Engineer: The target is a nucleotidyltransferase domain-containing protein from Planctomycetota: MVSFDKSVLNKCKAAVKEIVPEAEIYLFGSRARGEAQEFSDYDILIIVDQNADLKLSEKILDQIYPIELETEAMISFVVQNRKEWESPLSRAMPFHKNIKREGIRI

The starting nanobody is: QVQLQESGGGLVQPGGSLRLSCAASGSISGIKNMGWYRQAPGKQREPVAISKFTGITKYAEPVKGRFTISRDNAQNKVYLQMNSLKPEDTAVYYCWLSEYFRLEKSWGQGTQVTVSS

Analyst: Every structure and binding outcome here is predicted rather than measured.

Engineer: With each chain numbered sequentially, what does F53R/Y100L do for the binder?

Analyst: F53R/Y100L is computed to be neutral, so the starting design remains the current lead. In CDR2, F53 rests against target Y65 and E68, whereas arginine only grazes target L61 and Y65. In CDR3, either residue at 100 meets target L61. New contacts from binder K32, K52 and T54 may offset the lost packing.

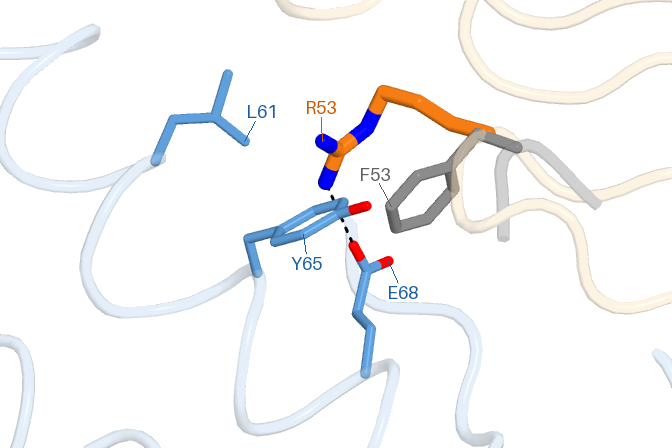
F53R is shown near target L61, Y65 and E68, with the old side chain gray, the new one orange and target residues blue. The close-ups each come from a single predicted structure, whose polar contacts are dashed; a bond that most other predictions lack is treated as absent in the text.

Engineer: What about L103Y in CDR3?

Analyst: This change also comes out neutral and is dropped. Leucine lies against target F28 and the strand residues S76, F77 and V78. Tyrosine keeps F28 but trades the strand for target F95, apparently an even exchange.

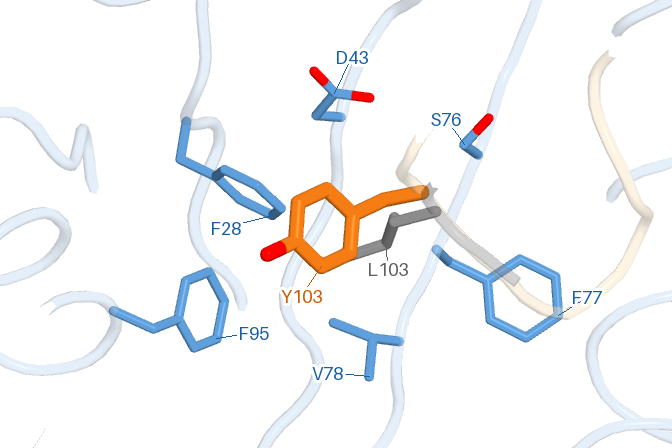
L103Y is shown with target F28, S76, F77, V78 and F95.

Engineer: And R102S/L103I, in the same loop?

Analyst: The pair is computed to be favorable and becomes the current lead. R102 has no stable partner, while serine brushes target S76 and F77. Isoleucine keeps leucine's contacts and adds target F95. Either shedding a long, charged side chain or extending the hydrophobic packing could help, and this step cannot separate them.

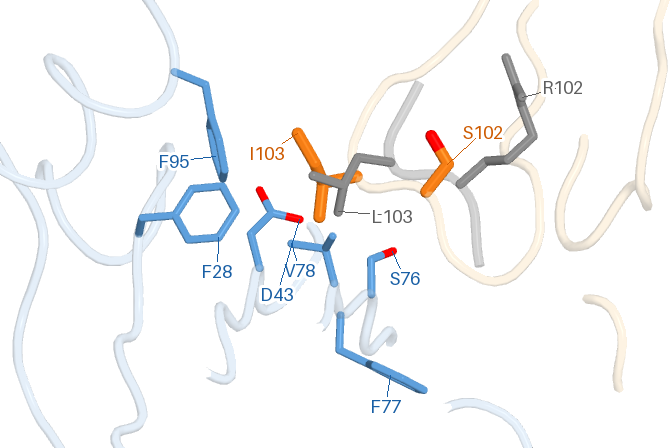
R102S/L103I appears beside target F28, S76, F77, V78 and F95.

Engineer: How does I50W in CDR2 fare?

Analyst: I50W is computed to be unfavorable, so isoleucine stays. Both side chains touch target F39 and M74. Binder K52 gains a hydrogen bond to the backbone of target A73, but binder I103 loses target F77. The bulky ring may shift the binder without finding new partners itself.

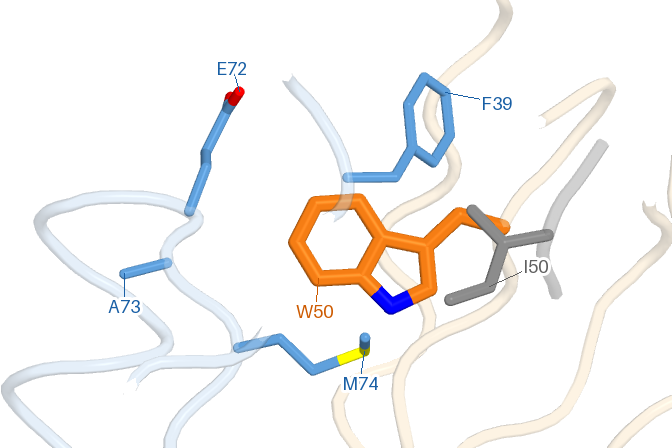
I50W is drawn with target F39 and M74.

Engineer: What happens with K52M, also in CDR2?

Analyst: K52M is computed to be strongly favorable and joins the current lead. Lysine hydrogen-bonds to the backbone of target E72, while methionine nestles against E72 and M74. Binder T54 also gains target Y65, and binder I56 gains target L69 and E72. A flexible, nonpolar side chain probably avoids the cost of burying a charge and lets the loop settle closer.

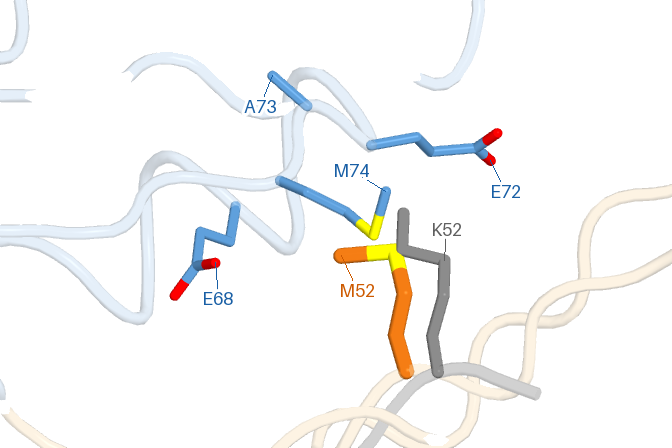
K52M is shown among target E68, E72, A73 and M74.

Engineer: What comes of F101W/I103L in CDR3?

Analyst: Together they are computed to be unfavorable, and neither is kept. Tryptophan meets the same target residues as phenylalanine: L54, S57, E58 and L61 on a helix, plus F77. Leucine exchanges target F95 for S76 and F77. The larger ring may crowd its site, though this step does not isolate it.

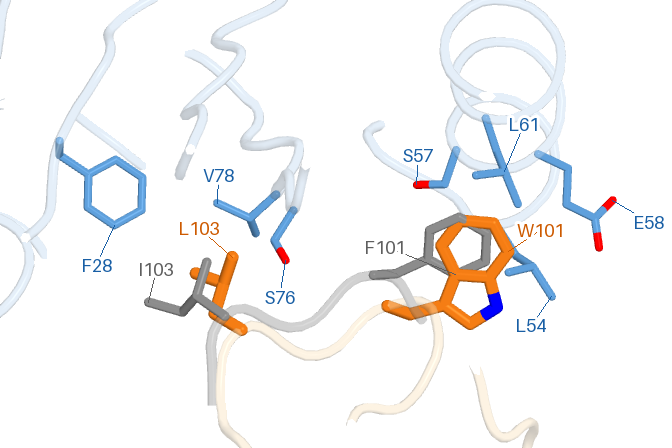
F101W/I103L appears with target F28, L54, S57, E58, L61 and V78.

Engineer: And F53L in CDR2?

Analyst: The prediction is neutral, so F53 stays. Leucine holds on to target Y65 but loses E68, which binder T54 picks up, perhaps compensating.

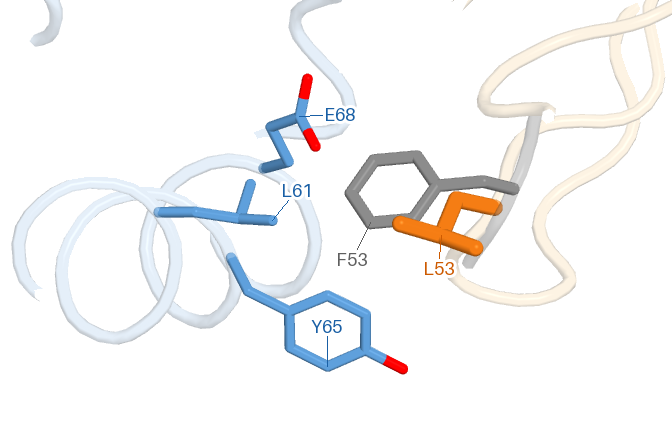
F53L is drawn beside target L61, Y65 and E68.

Engineer: What does S102L do in CDR3?

Analyst: It is computed to be neutral and is set aside. Serine skims target S76, F77 and V78, and leucine skims only S76. Binder I103 gains packing against S76 and F77, with no net benefit.

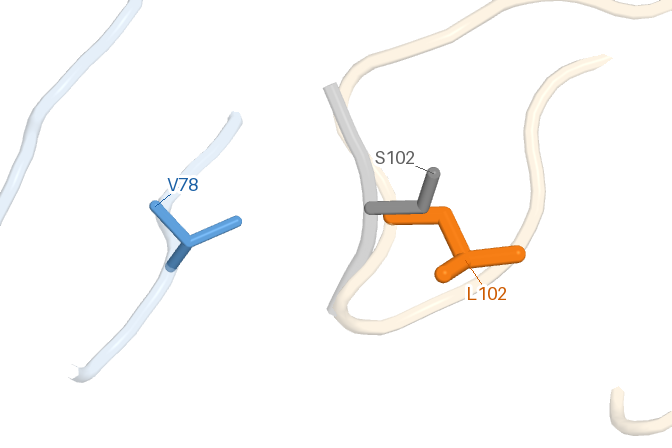
S102L is shown near target V78.

Engineer: And S102V?

Analyst: Neutral as well, leaving serine in the current lead. Valine makes no lasting target contact, and binder I103 again picks up target S76 and F77. Position 102 seems to contribute little direct packing.

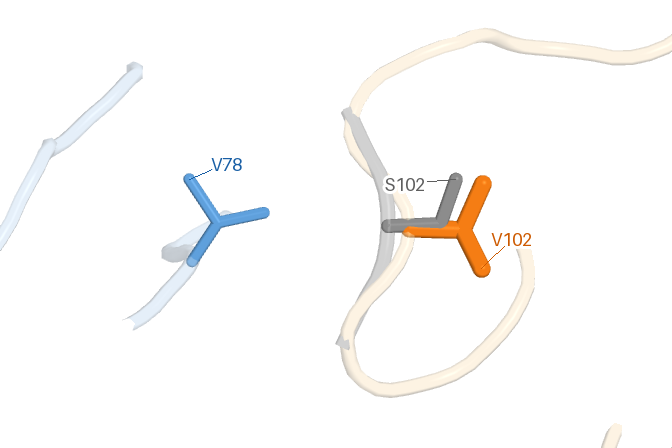
S102V is shown near target V78.

Engineer: How about F53Y in CDR2?

Analyst: This step is computed to be favorable, and Y53 is carried forward. The ring still lies against target Y65 and E68, and now there is a hydrogen bond to E68. Tyrosine's hydroxyl likely helps by giving that acidic residue a partner while preserving the packing.

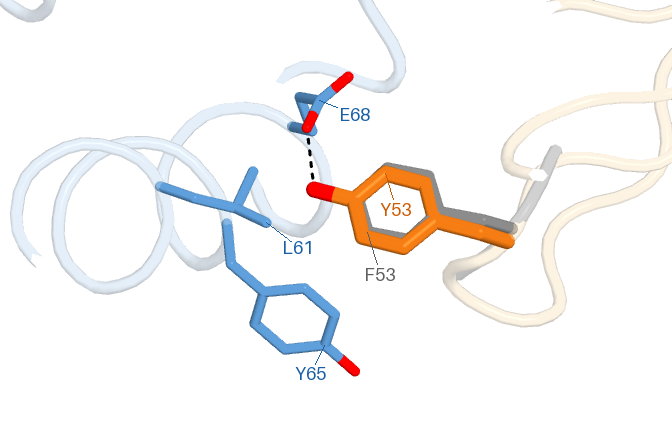
F53Y appears with target L61, Y65 and E68.

Engineer: What is the effect of K58M in CDR2?

Analyst: K58M is computed to be strongly unfavorable, so lysine stays. Lysine leans on target F39 and, in the current lead, hydrogen-bonds to the backbone of target E72. Methionine keeps F39 and adds target M74, but cannot donate that bond. The lost bond or charge seems to outweigh even the new contacts of binder N33 with target M74 and binder K105 with target D41 and D43.

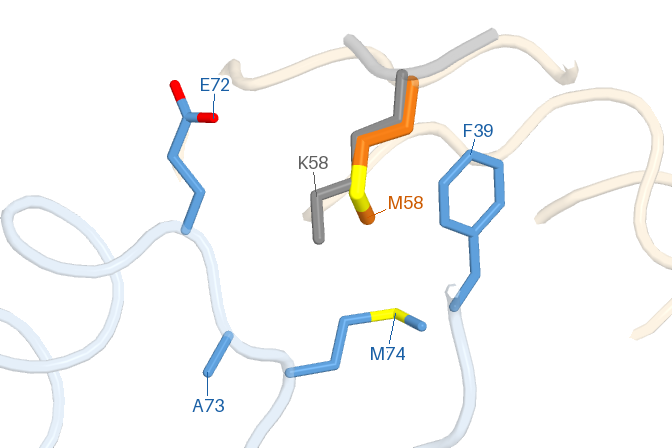
K58M is drawn with target F39, E72, A73 and M74.

Engineer: And I50Q/Y59F, both in CDR2?

Analyst: The pair is computed to be neutral and is not adopted. Glutamine contacts target F39 and M74 as isoleucine does, and either ring at 59 only brushes F39. Binder K58 loses its bond to target E72 while binder N33 gains target M74, so losing that bond is not always costly.

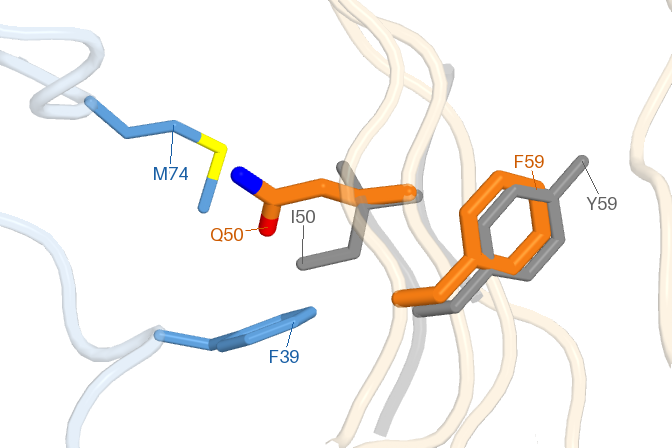
I50Q/Y59F is shown beside target F39 and M74.

Engineer: What does I103L do alone?

Analyst: Alone it is computed to be neutral, and I103 remains. Leucine keeps target F28, V78 and F95 and adds S76 and F77, while binder T54 loses target L69. This suggests that R102S drove the earlier gain and F101W the earlier loss, although the surrounding sequence has since changed.

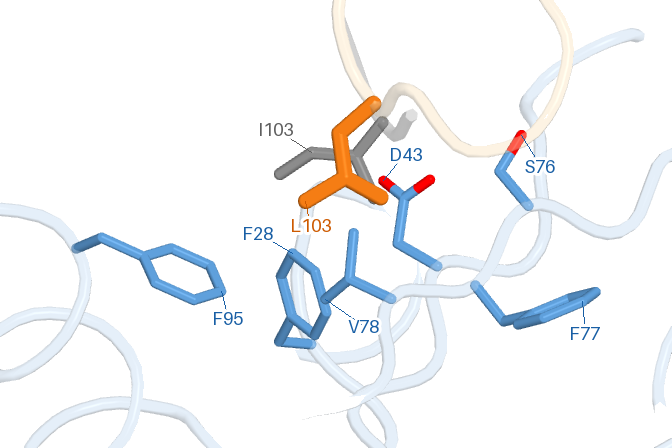
I103L appears among target F28, S76, F77, V78 and F95.

Engineer: How does K58W turn out?

Analyst: It is computed to be unfavorable and is discarded. Tryptophan touches target F39 but loses the bond to the E72 backbone, and binder I50 no longer reaches F39. As with methionine, nonpolar bulk appears to be a poor substitute for lysine's charged tip.

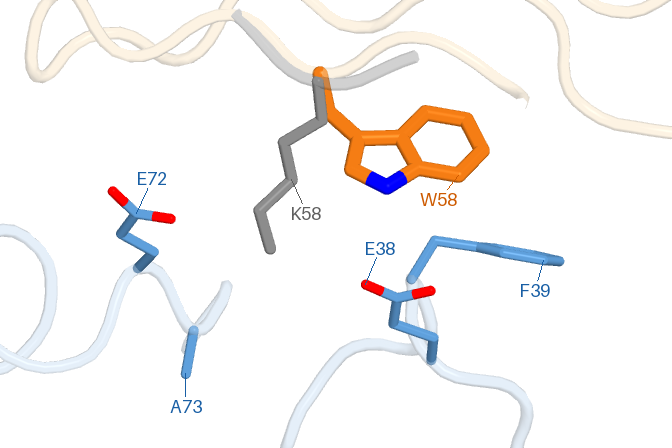
K58W is drawn with target E38, F39, E72 and A73.

Engineer: And Y100L by itself in CDR3?

Analyst: The computed effect is neutral, so Y100 stays. Both residues sit against target L61, a hydrophobic contact that apparently needs neither ring nor hydroxyl.

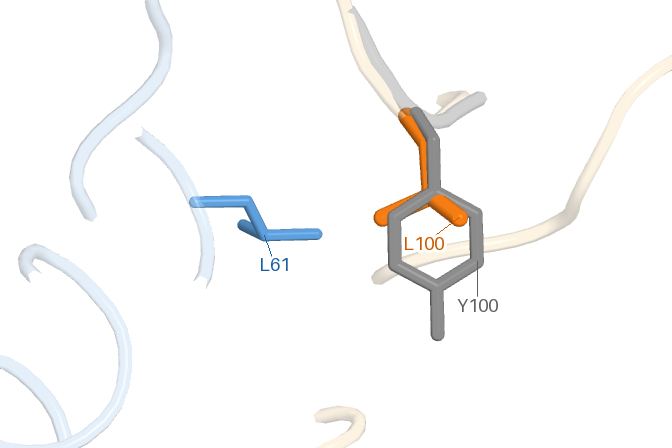
Y100L is shown beside target L61.

Engineer: What about T54M in CDR2?

Analyst: T54M is computed to be neutral, leaving the current lead unchanged. Threonine contacts target Y65 and L69, and methionine contacts Y65 and E68, while binder N33 gains target M74. Swapping one neighbor on the helix for another seems to matter little.

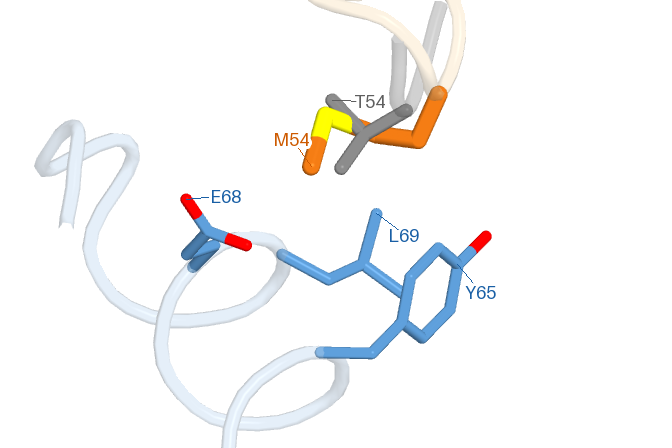
T54M appears with target Y65, E68 and L69.

Engineer: And nearby I56R?

Analyst: That change is predicted to be neutral and is not kept. Arginine retains isoleucine's packing against target L69 and E72, adding a hydrogen bond to the L69 backbone and a salt bridge with E72. Binder T54 also gains target E68. The cost of desolvating and ordering arginine may cancel these gains.

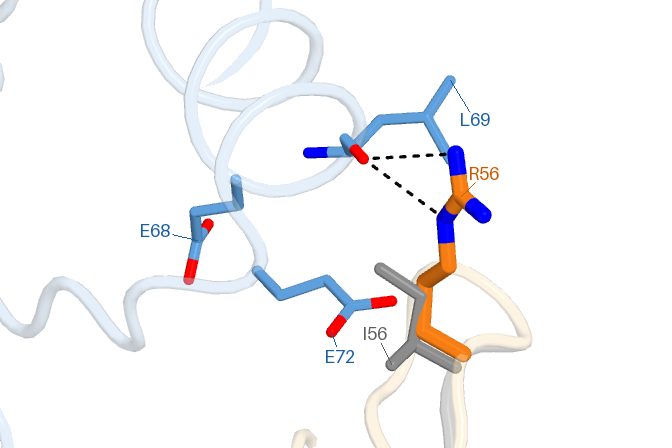
I56R is drawn near target E68, L69 and E72.

Engineer: What does Y53H do?

Analyst: Y53H is computed to be neutral, so tyrosine stays. Histidine reproduces both the packing against target Y65 and E68 and the hydrogen bond to E68, supporting the idea that this site prefers a ring able to hydrogen-bond.

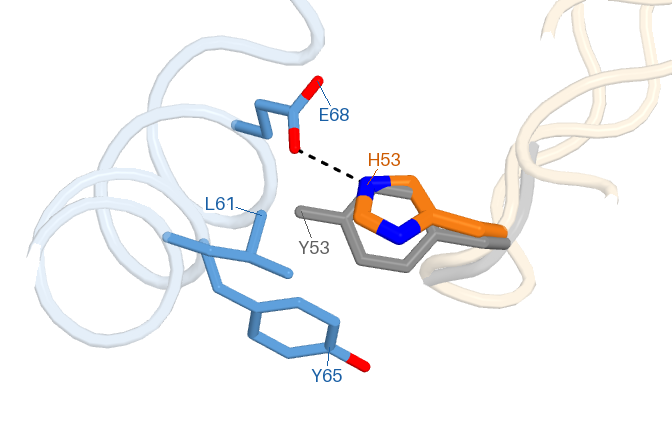
Y53H is shown with target L61, Y65 and E68.

Engineer: Which design is best overall?

Analyst: The one carrying K52M/F53Y/R102S/L103I is computed to be strongly favorable relative to the start, with a confidently predicted interface: QVQLQESGGGLVQPGGSLRLSCAASGSISGIKNMGWYRQAPGKQREPVAISMYTGITKYAEPVKGRFTISRDNAQNKVYLQMNSLKPEDTAVYYCWLSEYFSIEKSWGQGTQVTVSS

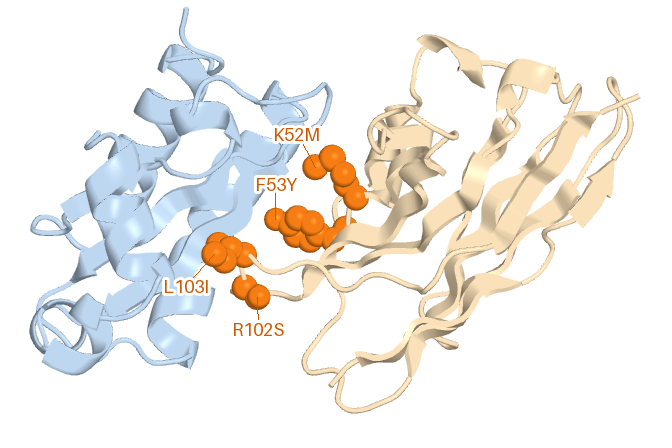
The final complex is shown with the target pale blue, the binder pale orange and the side chains of K52M/F53Y/R102S/L103I as orange spheres.

Engineer: What does this target want from a binder?

Analyst: The predictions favor hydrophobic packing with a few well-placed polar groups. In CDR2, that means methionine at 52 against target M74, a hydrogen-bonding ring at 53 against target Y65 and E68, and lysine at 58 spanning target F39 and the E72 backbone. A medium-sized residue at 50 suits target F39 and M74.

In CDR3, they favor phenylalanine at 101 against the target helix from L54 to L61, and isoleucine or leucine at 103 against target F28, V78 and F95. Position 102 accepts serine, valine or leucine, probably in preference to arginine. Binder 54, 56 and 100 each tolerate the alternative tried. Binder K32 bonds to the backbone of target I75, framework P47 meets target F39, and binder K105 forms a salt bridge with target D41, though no step varies those three.

The predictions argue against tryptophan at binder 50 and probably 101, and against nonpolar replacements at 58. Lysine to methionine is computed to help greatly at 52 and hurt greatly at 58, with new contacts appearing in both cases, so each side chain has to be judged in its own surroundings.